How does a protein loop settle on a surface that is part oil and part salt? This site, on a phage protein, mixed leucines, isoleucines and methionines with amides and charged side chains, spread over helices and loops. Burying the greasy groups pays, but any polar group stripped of water along the way needs a new partner.

Our target had this sequence: MSNLKTYVEVHFGGKQRLLKYDVNSACDLEDHFGKGVPAILNEEQIGFRLCRGFYWAGLKWKEHGLTIQRVGLMLNKEIQEEGKTIMDMMEPVMDALKKSRLLNAPKDEFDEQDAVGNEEEPDEDSEVTPN

Our starting binder, a nanobody of 124 residues, had this one: QVQLQESGGGLVQTGGSLRLSCKASGRSISRYNVAWSRQAPGKQREFVASISRIDGSTYYSGSVKGRFTVSRDNAKETVYLQMNDLKPEDSAVYYCAANRGVYVGRFIELYDYWGRGTQVTVSS

Predicted starting complex, target first:
């Protein structure tokens, strides 16, 4: 794998926590919002519901038994006590989503298996594609 | 890895038009969702428009919808941004970006590959 660290450290609810997205997080988000993760990101209003949902799904891997309502209390602390905006709070979420690679294919430099198992890629290595 | 290069920027008067090009090399542009973003001095980089690699669906920010059109020409390895009815607030460095996954939306942080940008300046 190209990167051992797939989580983001975030100050949330008064302490440092680890935010991570994996397949289970994606399924949690899909259950919560009723649509696929790309659709959630494109269609949901950037606001309290979106932010709370992503923190909930992204913290559960480490914070077992975490409820959406408890995340709401943590988010409230960041906004009302620490003075953060929803946009401030979404930045670590975007960083963690990027690190997860859930919404992206592996980077091109890590697609070496395409040269062996996929006939569509070999021609860019000076090899004519055996179609 | 794919390399992206923007072109077509320049100086244009209010109400004018420009066509930006994002040319891909190294890998075929057909493998990528492509987005345009822009950054004005002192402002955060913002999403402008995108086009899906799968079905060619397009998405636009509210500030450009109806004035800008994104399109794809895979034979030329190029994605275009046609900008009509330009306004001074459209002045910015415009960047194209790409990814191979499922994401084709407004969160520009989720795109893996970026061009170097092209300056668009709209004078009053």

Residues are numbered sequentially along each chain, without an antibody numbering scheme. All the structures and effects here came from a prediction model, and real binding may differ.

At the start, the binder's third hypervariable loop, CDR3, made most of the contacts. Its Val102, Tyr103, Phe107 and Leu110 lay against a largely hydrophobic surface formed by the target's Pro38, Leu41, Ile46, Met94, Leu97 and Leu103. Its Arg106 hydrogen-bonded to target backbone, while binder Arg27 and Arg100 paired with the target's Asp108 and Asp111. Each variant was built on the best design up to that point, which we will call the baseline, and compared with it.

## Variant 1: R27H

We begin in CDR1 with R27H, which was predicted to be neutral. The binder's Arg27 had formed a salt bridge with target Asp108, whereas histidine, shorter and mostly uncharged, rested against target Asp111. Binder Arg106 also lost its backbone hydrogen bond to target Asn42. The Asp108 bridge was apparently dispensable, as ion pairs near water often are. The baseline stayed as it was.

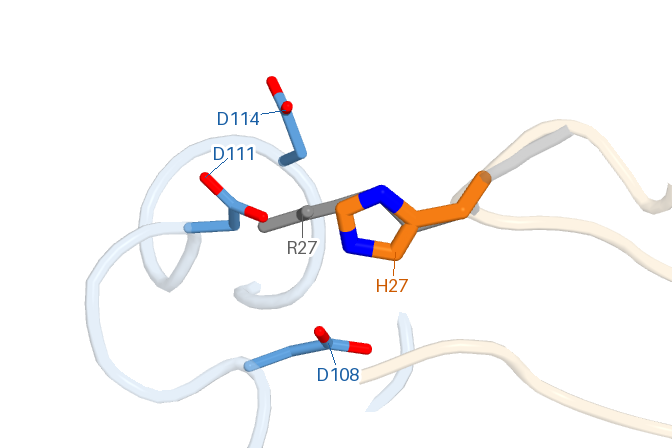
R27H near target Asp108, Asp111 and Asp114, with the old binder laid onto the new pose; in all close-ups the old side chain is gray, the new one orange and target residues blue. Only one of the repeated predictions is pictured each time, with dashes for its possible hydrogen bonds; the text counts only contacts that most of the models share.

## Variant 2: R106L

R106L, in CDR3, came out behind in the prediction. The binder's arginine had hydrogen-bonded to the backbone of target Leu41 and Glu44 and leaned on Ile46, while its own backbone bonded to Asn42. With leucine, the model could not place the binder reliably. Leucine offers a greasy surface but has no side-chain donors for backbone carbonyls, which may explain the setback.

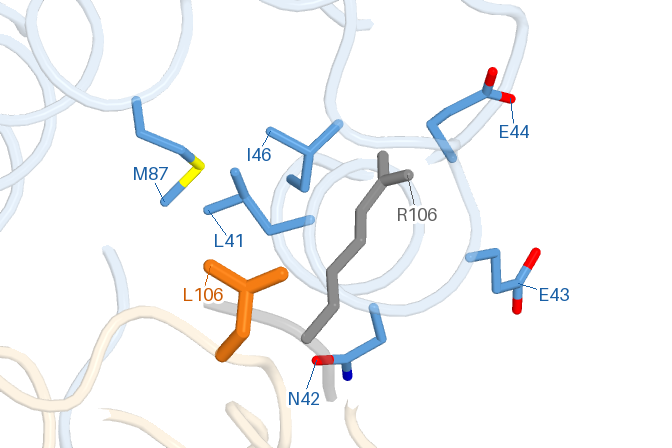
R106L with target Leu41, Asn42, Glu43, Glu44, Ile46 and Met87.

## Variant 3: R106H

Histidine at the same position, R106H, was also predicted to be deleterious, and the binder's placement was again uncertain. Histidine can donate a hydrogen bond, so polarity alone seemed insufficient. Bonding to target Leu41 and Glu44 together probably took arginine's reach and its broad, charged guanidinium group. Arg106 stayed in the binder.

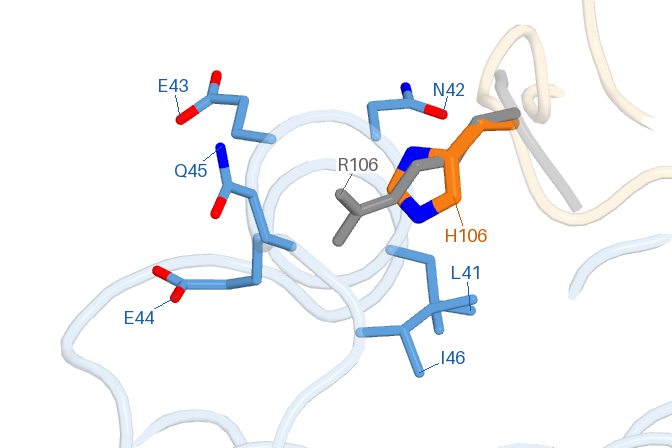
R106H beside the target stretch from Leu41 to Ile46.

## Variant 4: R31I and F107S

This variant combined R31I in CDR1 with F107S in CDR3, and the pair was predicted to be harmful. No dependable model of the complex emerged. Binder Arg31 had made no consistent contact, but Phe107 had nestled among the target's Leu41, Ile46 and Met94. A small, polar serine could hardly cover that patch, which made it the likelier culprit, though the changes were not tested separately.

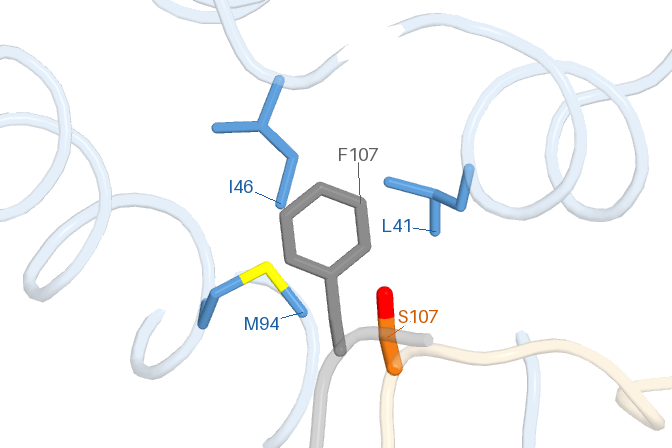
The F107S change with target Leu41, Ile46 and Met94.

## Variant 5: R31Y

On its own, R31Y was predicted to be harmless but brought no gain. Neither the binder's arginine nor the tyrosine replacing it stayed in touch with the target. Trading a charge for a ring presumably mattered little where there was no partner for either. The starting design remained the baseline.

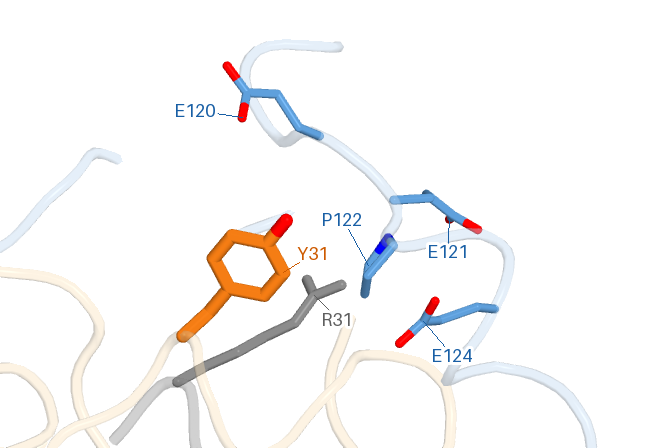
R31Y with target Glu120, Glu121, Pro122 and Glu124.

## Variant 6: G105F

With G105F in CDR3, the design came out ahead in the prediction. Glycine had only grazed the target's Asn42, whereas phenylalanine lay against it and made a backbone hydrogen bond to it. The binder also repositioned. Its Val104 met target Leu41, its Tyr103 gave up Leu41 and a backbone pairing with target Leu103, and its Arg106 lost the backbone bond to Asn42.

A flat ring can cover an amide well, and replacing glycine restricts a loop's freedom. Either effect could have contributed, as could the new seating. G105F was carried forward.

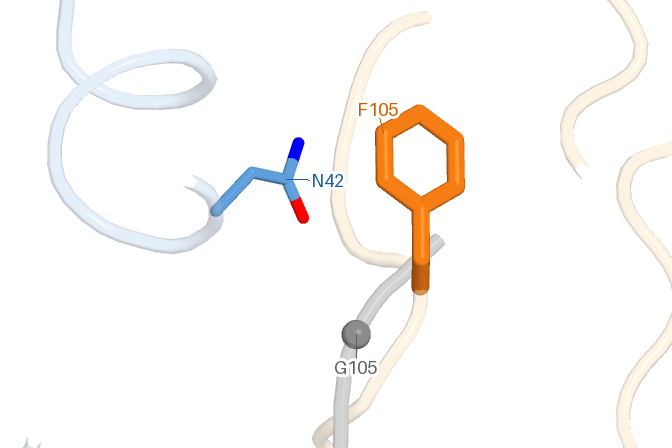
G105F beside target Asn42, with the old binder laid onto the new pose.

## Variant 7: D112E

Lengthening an acid in CDR3, D112E, was neutral in the prediction. In the new baseline, binder Asp112 had paired with target Lys98. Glutamate instead paired with target Arg101 and hydrogen-bonded to Asn104. As the binder shifted, its Arg106 bonded to the backbone of target Asn42 and its Leu110 reached Leu97. One positive partner seemed about as good as the other, and the aspartate was retained.

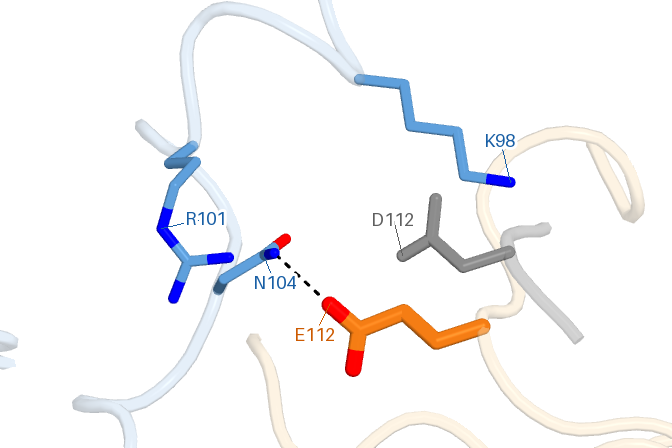
D112E with target Lys98, Arg101 and Asn104.

## Variant 8: Y103F

Y103F removed a hydroxyl from CDR3 and left the design level with the baseline in the prediction. Binder Tyr103 had been only brushing the target's Pro38 and Asn42. In a shifted arrangement, phenylalanine made a backbone hydrogen bond to Asn42, and binder Leu110 touched target Leu97. The hydroxyl appeared to contribute little here, and the change was not kept.

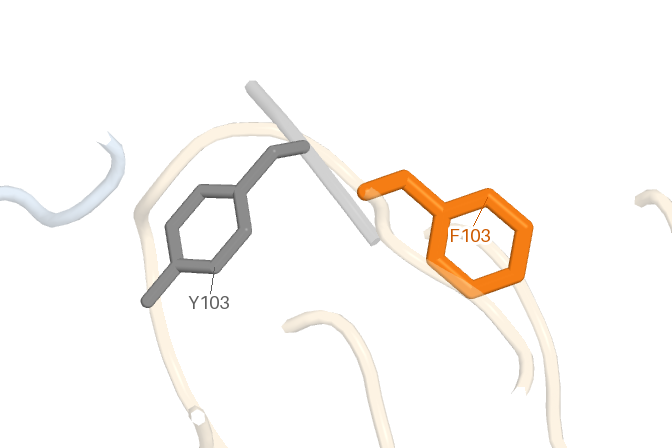
Y103F with the old binder laid onto the new pose and no target residue near enough to be drawn.

## Variant 9: F105L

Returning to binder position 105, F105L was predicted to be harmful. Phenylalanine had covered target Asn42 and bonded to it through the backbone; with leucine, the way the chains met was in doubt. Leucine is hydrophobic too and has the same backbone, so the benefit of phenylalanine probably owed something to the size or flatness of its ring.

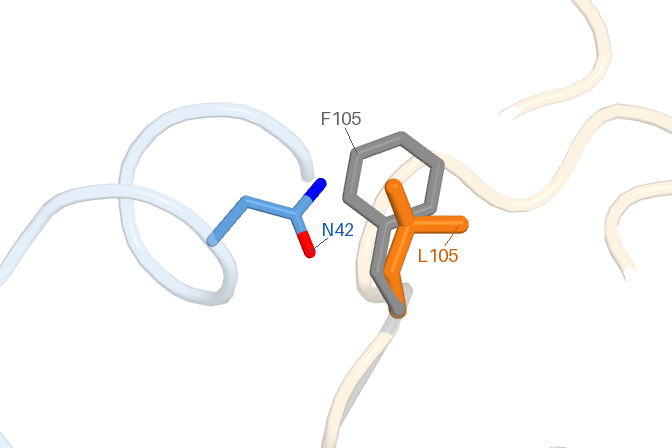
F105L near target Asn42, with the variant laid onto the earlier design's pose.

## Variant 10: R106G

R106G fell behind the baseline in the prediction. Here the binder's arginine had bonded to the backbone of target Leu41 and Glu44 and lain along Asn42 and Ile46. Glycine removed that side chain entirely, and the model found no convincing arrangement. Taken with the leucine and histidine variants, this suggested that arginine served as an anchor, its tip bonding while its stem packed.

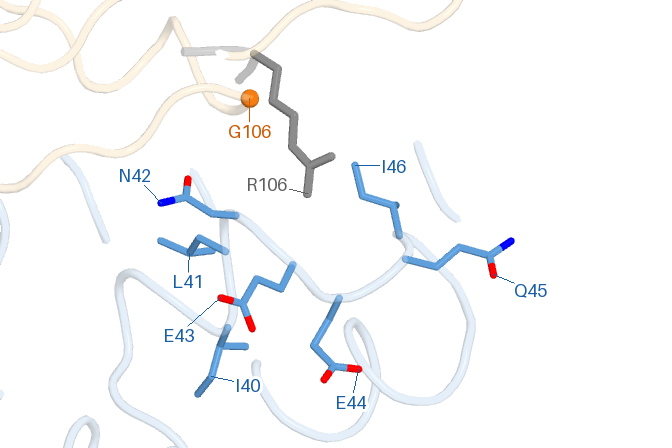
R106G beside the target stretch from Ile40 to Ile46.

## Variant 11: Y111G

The CDR3 change Y111G was predicted to be strongly deleterious. Binder Tyr111 had contacted the target only through a backbone hydrogen bond to Lys98, which glycine could in principle make, yet the variant could not be placed with confidence. The contacts did not explain so large a drop. Perhaps the ring supported the fold of CDR3, or glycine made the loop too flexible.

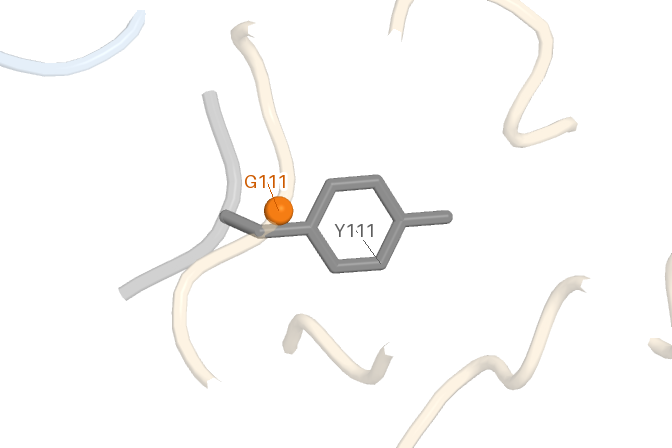
Y111G, with no target residue close enough to be shown.

## Variant 12: F107L and E109T

Together, F107L and E109T in CDR3 were predicted to be harmful, and the modelled complex was unreliable. Binder Phe107 had spanned the target's Leu41, Ile46 and Met94, while Glu109 had made a backbone bond to target Lys98. Leucine may have underfilled the hydrophobic patch, or the branched threonine may have disturbed the loop. Both variants that replaced Phe107 had now lost ground, but each carried a second change.

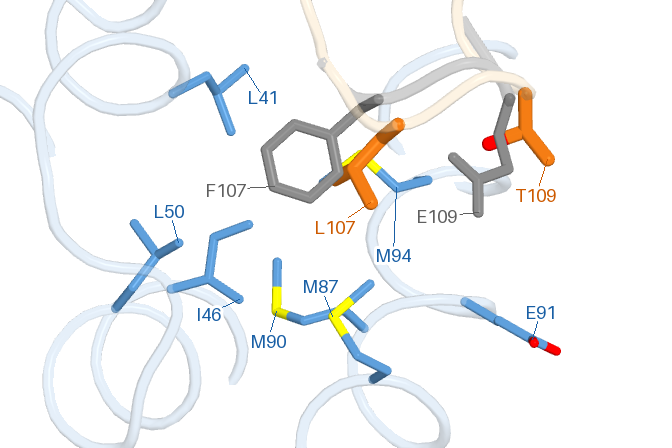
F107L and E109T with target Leu41, Ile46, Leu50, Met87, Met90, Glu91 and Met94, the variant laid onto the earlier design's pose.

## Variant 13: F105R and L110R

Two arginines entered CDR3 with F105R and L110R, and the variant came out far behind in the prediction. Its position on the target was unresolved. Binder Phe105 had rested on target Asn42, and Leu110 on Met94 and Lys98. An arginine at 110 would bring positive charge to a greasy surface beside a lysine, and one at 105 would remove the ring. Either or both could have done the damage.

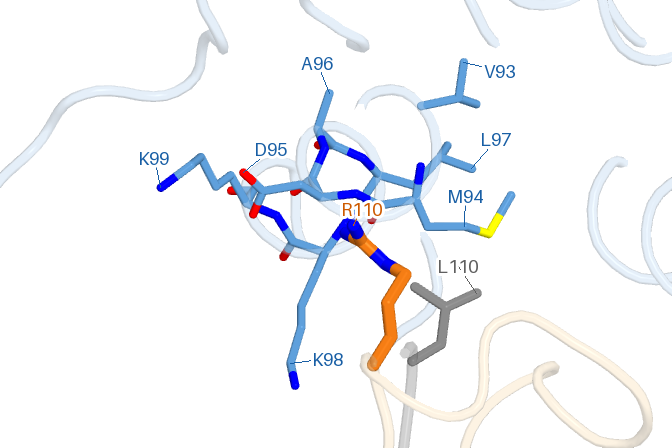
The L110R change beside the target stretch from Val93 to Lys99, with the variant laid onto the earlier design's pose.

## Variant 14: V104Y and E109M

Pairing V104Y with E109M in CDR3 was predicted to be deleterious. Binder Val104 had touched target Leu41, and tyrosine reached both Leu41 and Leu103. Methionine kept the backbone bond from binder position 109 to target Lys98 and added contact with Met94. The binder also moved. These contacts did not account for the result, a reminder that touching more of the target need not improve a design. Neither change was kept.

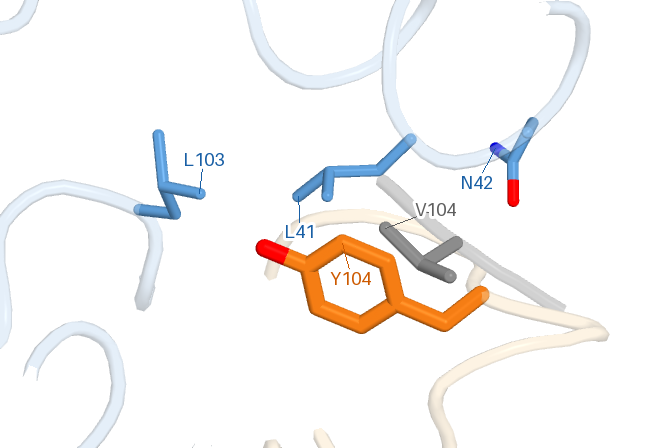
The V104Y change with target Leu41, Asn42 and Leu103, the old binder laid onto the new pose.

## Variant 15: L110F

L110F, also in CDR3, was predicted to be beneficial. The binder's leucine had lain on target Met94 and Lys98, and phenylalanine extended that contact to Leu97 and Leu103. The larger ring seemingly filled this hydrophobic surface better, with the lysine's hydrocarbon stem forming one side.

The binder settled differently as well. Its Gly101 paired backbone to backbone with target Ala105, its Tyr59 in CDR2 met Asn42, and its Arg27 bridged to Asp114, while its Val102 left Pro38. L110F joined G105F in the baseline.

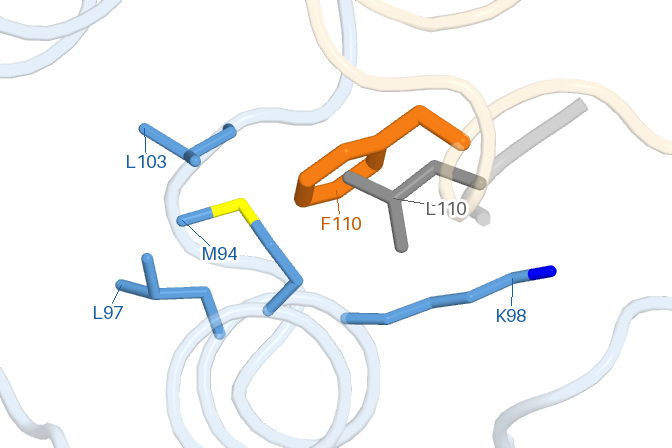
L110F with target Met94, Leu97, Lys98 and Leu103, the old binder laid onto the new pose.

## Variant 16: G101Y

G101Y put a ring in place of another CDR3 glycine and came out behind in the prediction. Tyrosine lay against target Leu103 and Asn104, but the glycine's backbone bond to Ala105 was gone. Binder Val102 now touched Ala105, while binder Tyr103 lost its contacts with Asn104 and Ala105 and its backbone pairing with Leu103, which had re-formed in this baseline. Glycine probably let the two backbones approach closely, and the added bulk displaced them. It stayed.

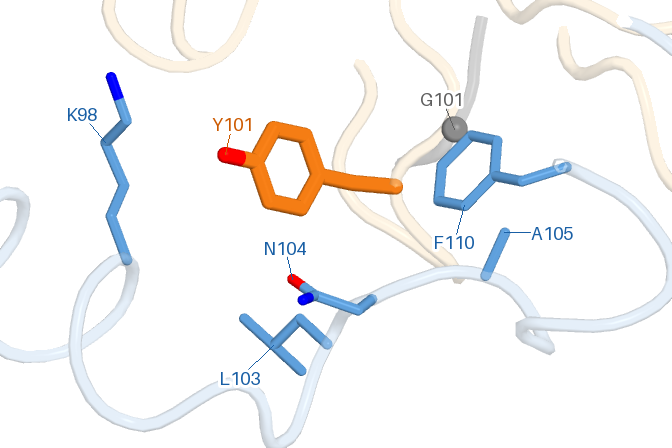
G101Y with the target's Lys98, Leu103, Asn104, Ala105 and Phe110.

## Variant 17: R27K and R100K

Two arginines became lysines, R27K in CDR1 and R100K in CDR3, and the combination was predicted to be helpful. The salt bridge from binder position 27 moved from target Asp114 to Glu119. Binder Lys100 still leaned on the target's Phe110 but lacked arginine's bridges to Asp111 and Asp114. Binder Tyr103 lost contact with target Pro38 and Asn104, along with its backbone pairing with Leu103. These mostly lost contacts offered no clear reason for the gain, and neither lysine could be credited alone. Both were kept.

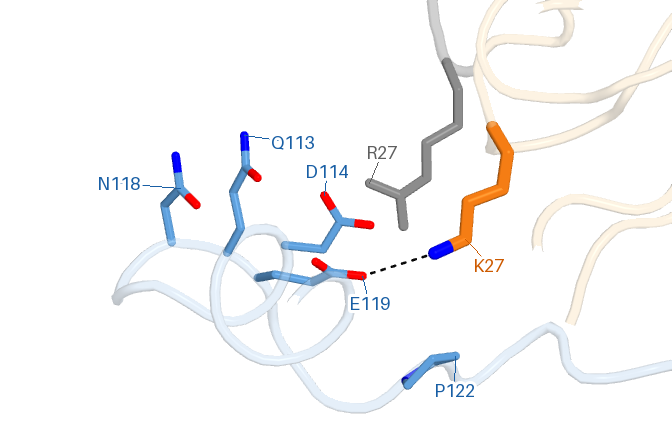
The R27K change with target Gln113, Asp114, Asn118, Glu119 and Pro122.

## What the predictions favored

The best design overall carried R27K, R100K, G105F and L110F. It came out far ahead of the start in the prediction, with a confidently modelled interface.

Its sequence was: QVQLQESGGGLVQTGGSLRLSCKASGKSISRYNVAWSRQAPGKQREFVASISRIDGSTYYSGSVKGRFTVSRDNAKETVYLQMNDLKPEDSAVYYCAANKGVYVFRFIEFYDYWGRGTQVTVSS

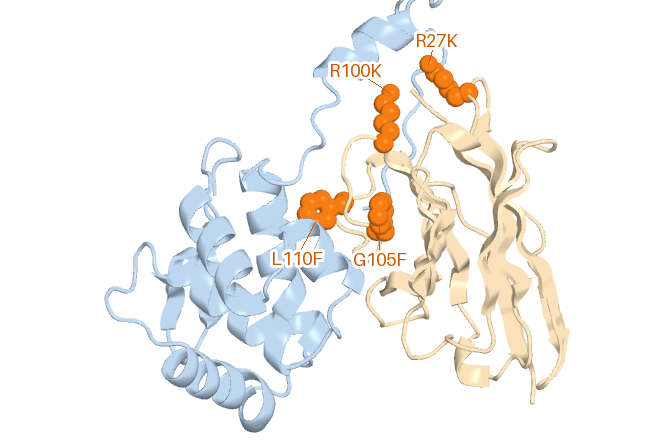
The whole final complex, with the target pale blue, the binder pale orange and the side chains that differ from the start as orange spheres.

So what did this target want from a binder? The predictions favored a CDR3 with well-placed aromatic rings: Phe105 against target Asn42, and Phe110 across Met94, Leu97, Lys98 and Leu103. They supported keeping Phe107 on target Leu41, Ile46 and Met94, although that position was never changed alone. They favored arginine at binder position 106 for bonding to the backbone around target Leu41 to Glu44, glycine at 101 for close approach to Ala105, and tyrosine at 111, possibly for loop shape.

The charged contacts around that core looked more adaptable. In the final model, binder Lys27 and Arg31 paired with target Glu119 and Asp114, Lys100 lay on the target's Phe110, and Asp112 paired with Lys98. Earlier, single changes at binder positions 27, 31, 103 and 112 had made little difference.

The predictions argued against replacing binder Arg106, against leucine at 105, against bulk at 101 and against glycine at 111. They also disfavored arginines placed together at 105 and 110, and the combination of Tyr104 with Met109. Above all, they favored hydrophobic bulk where the target had room for it, with the loop's backbone left free to make its hydrogen bonds.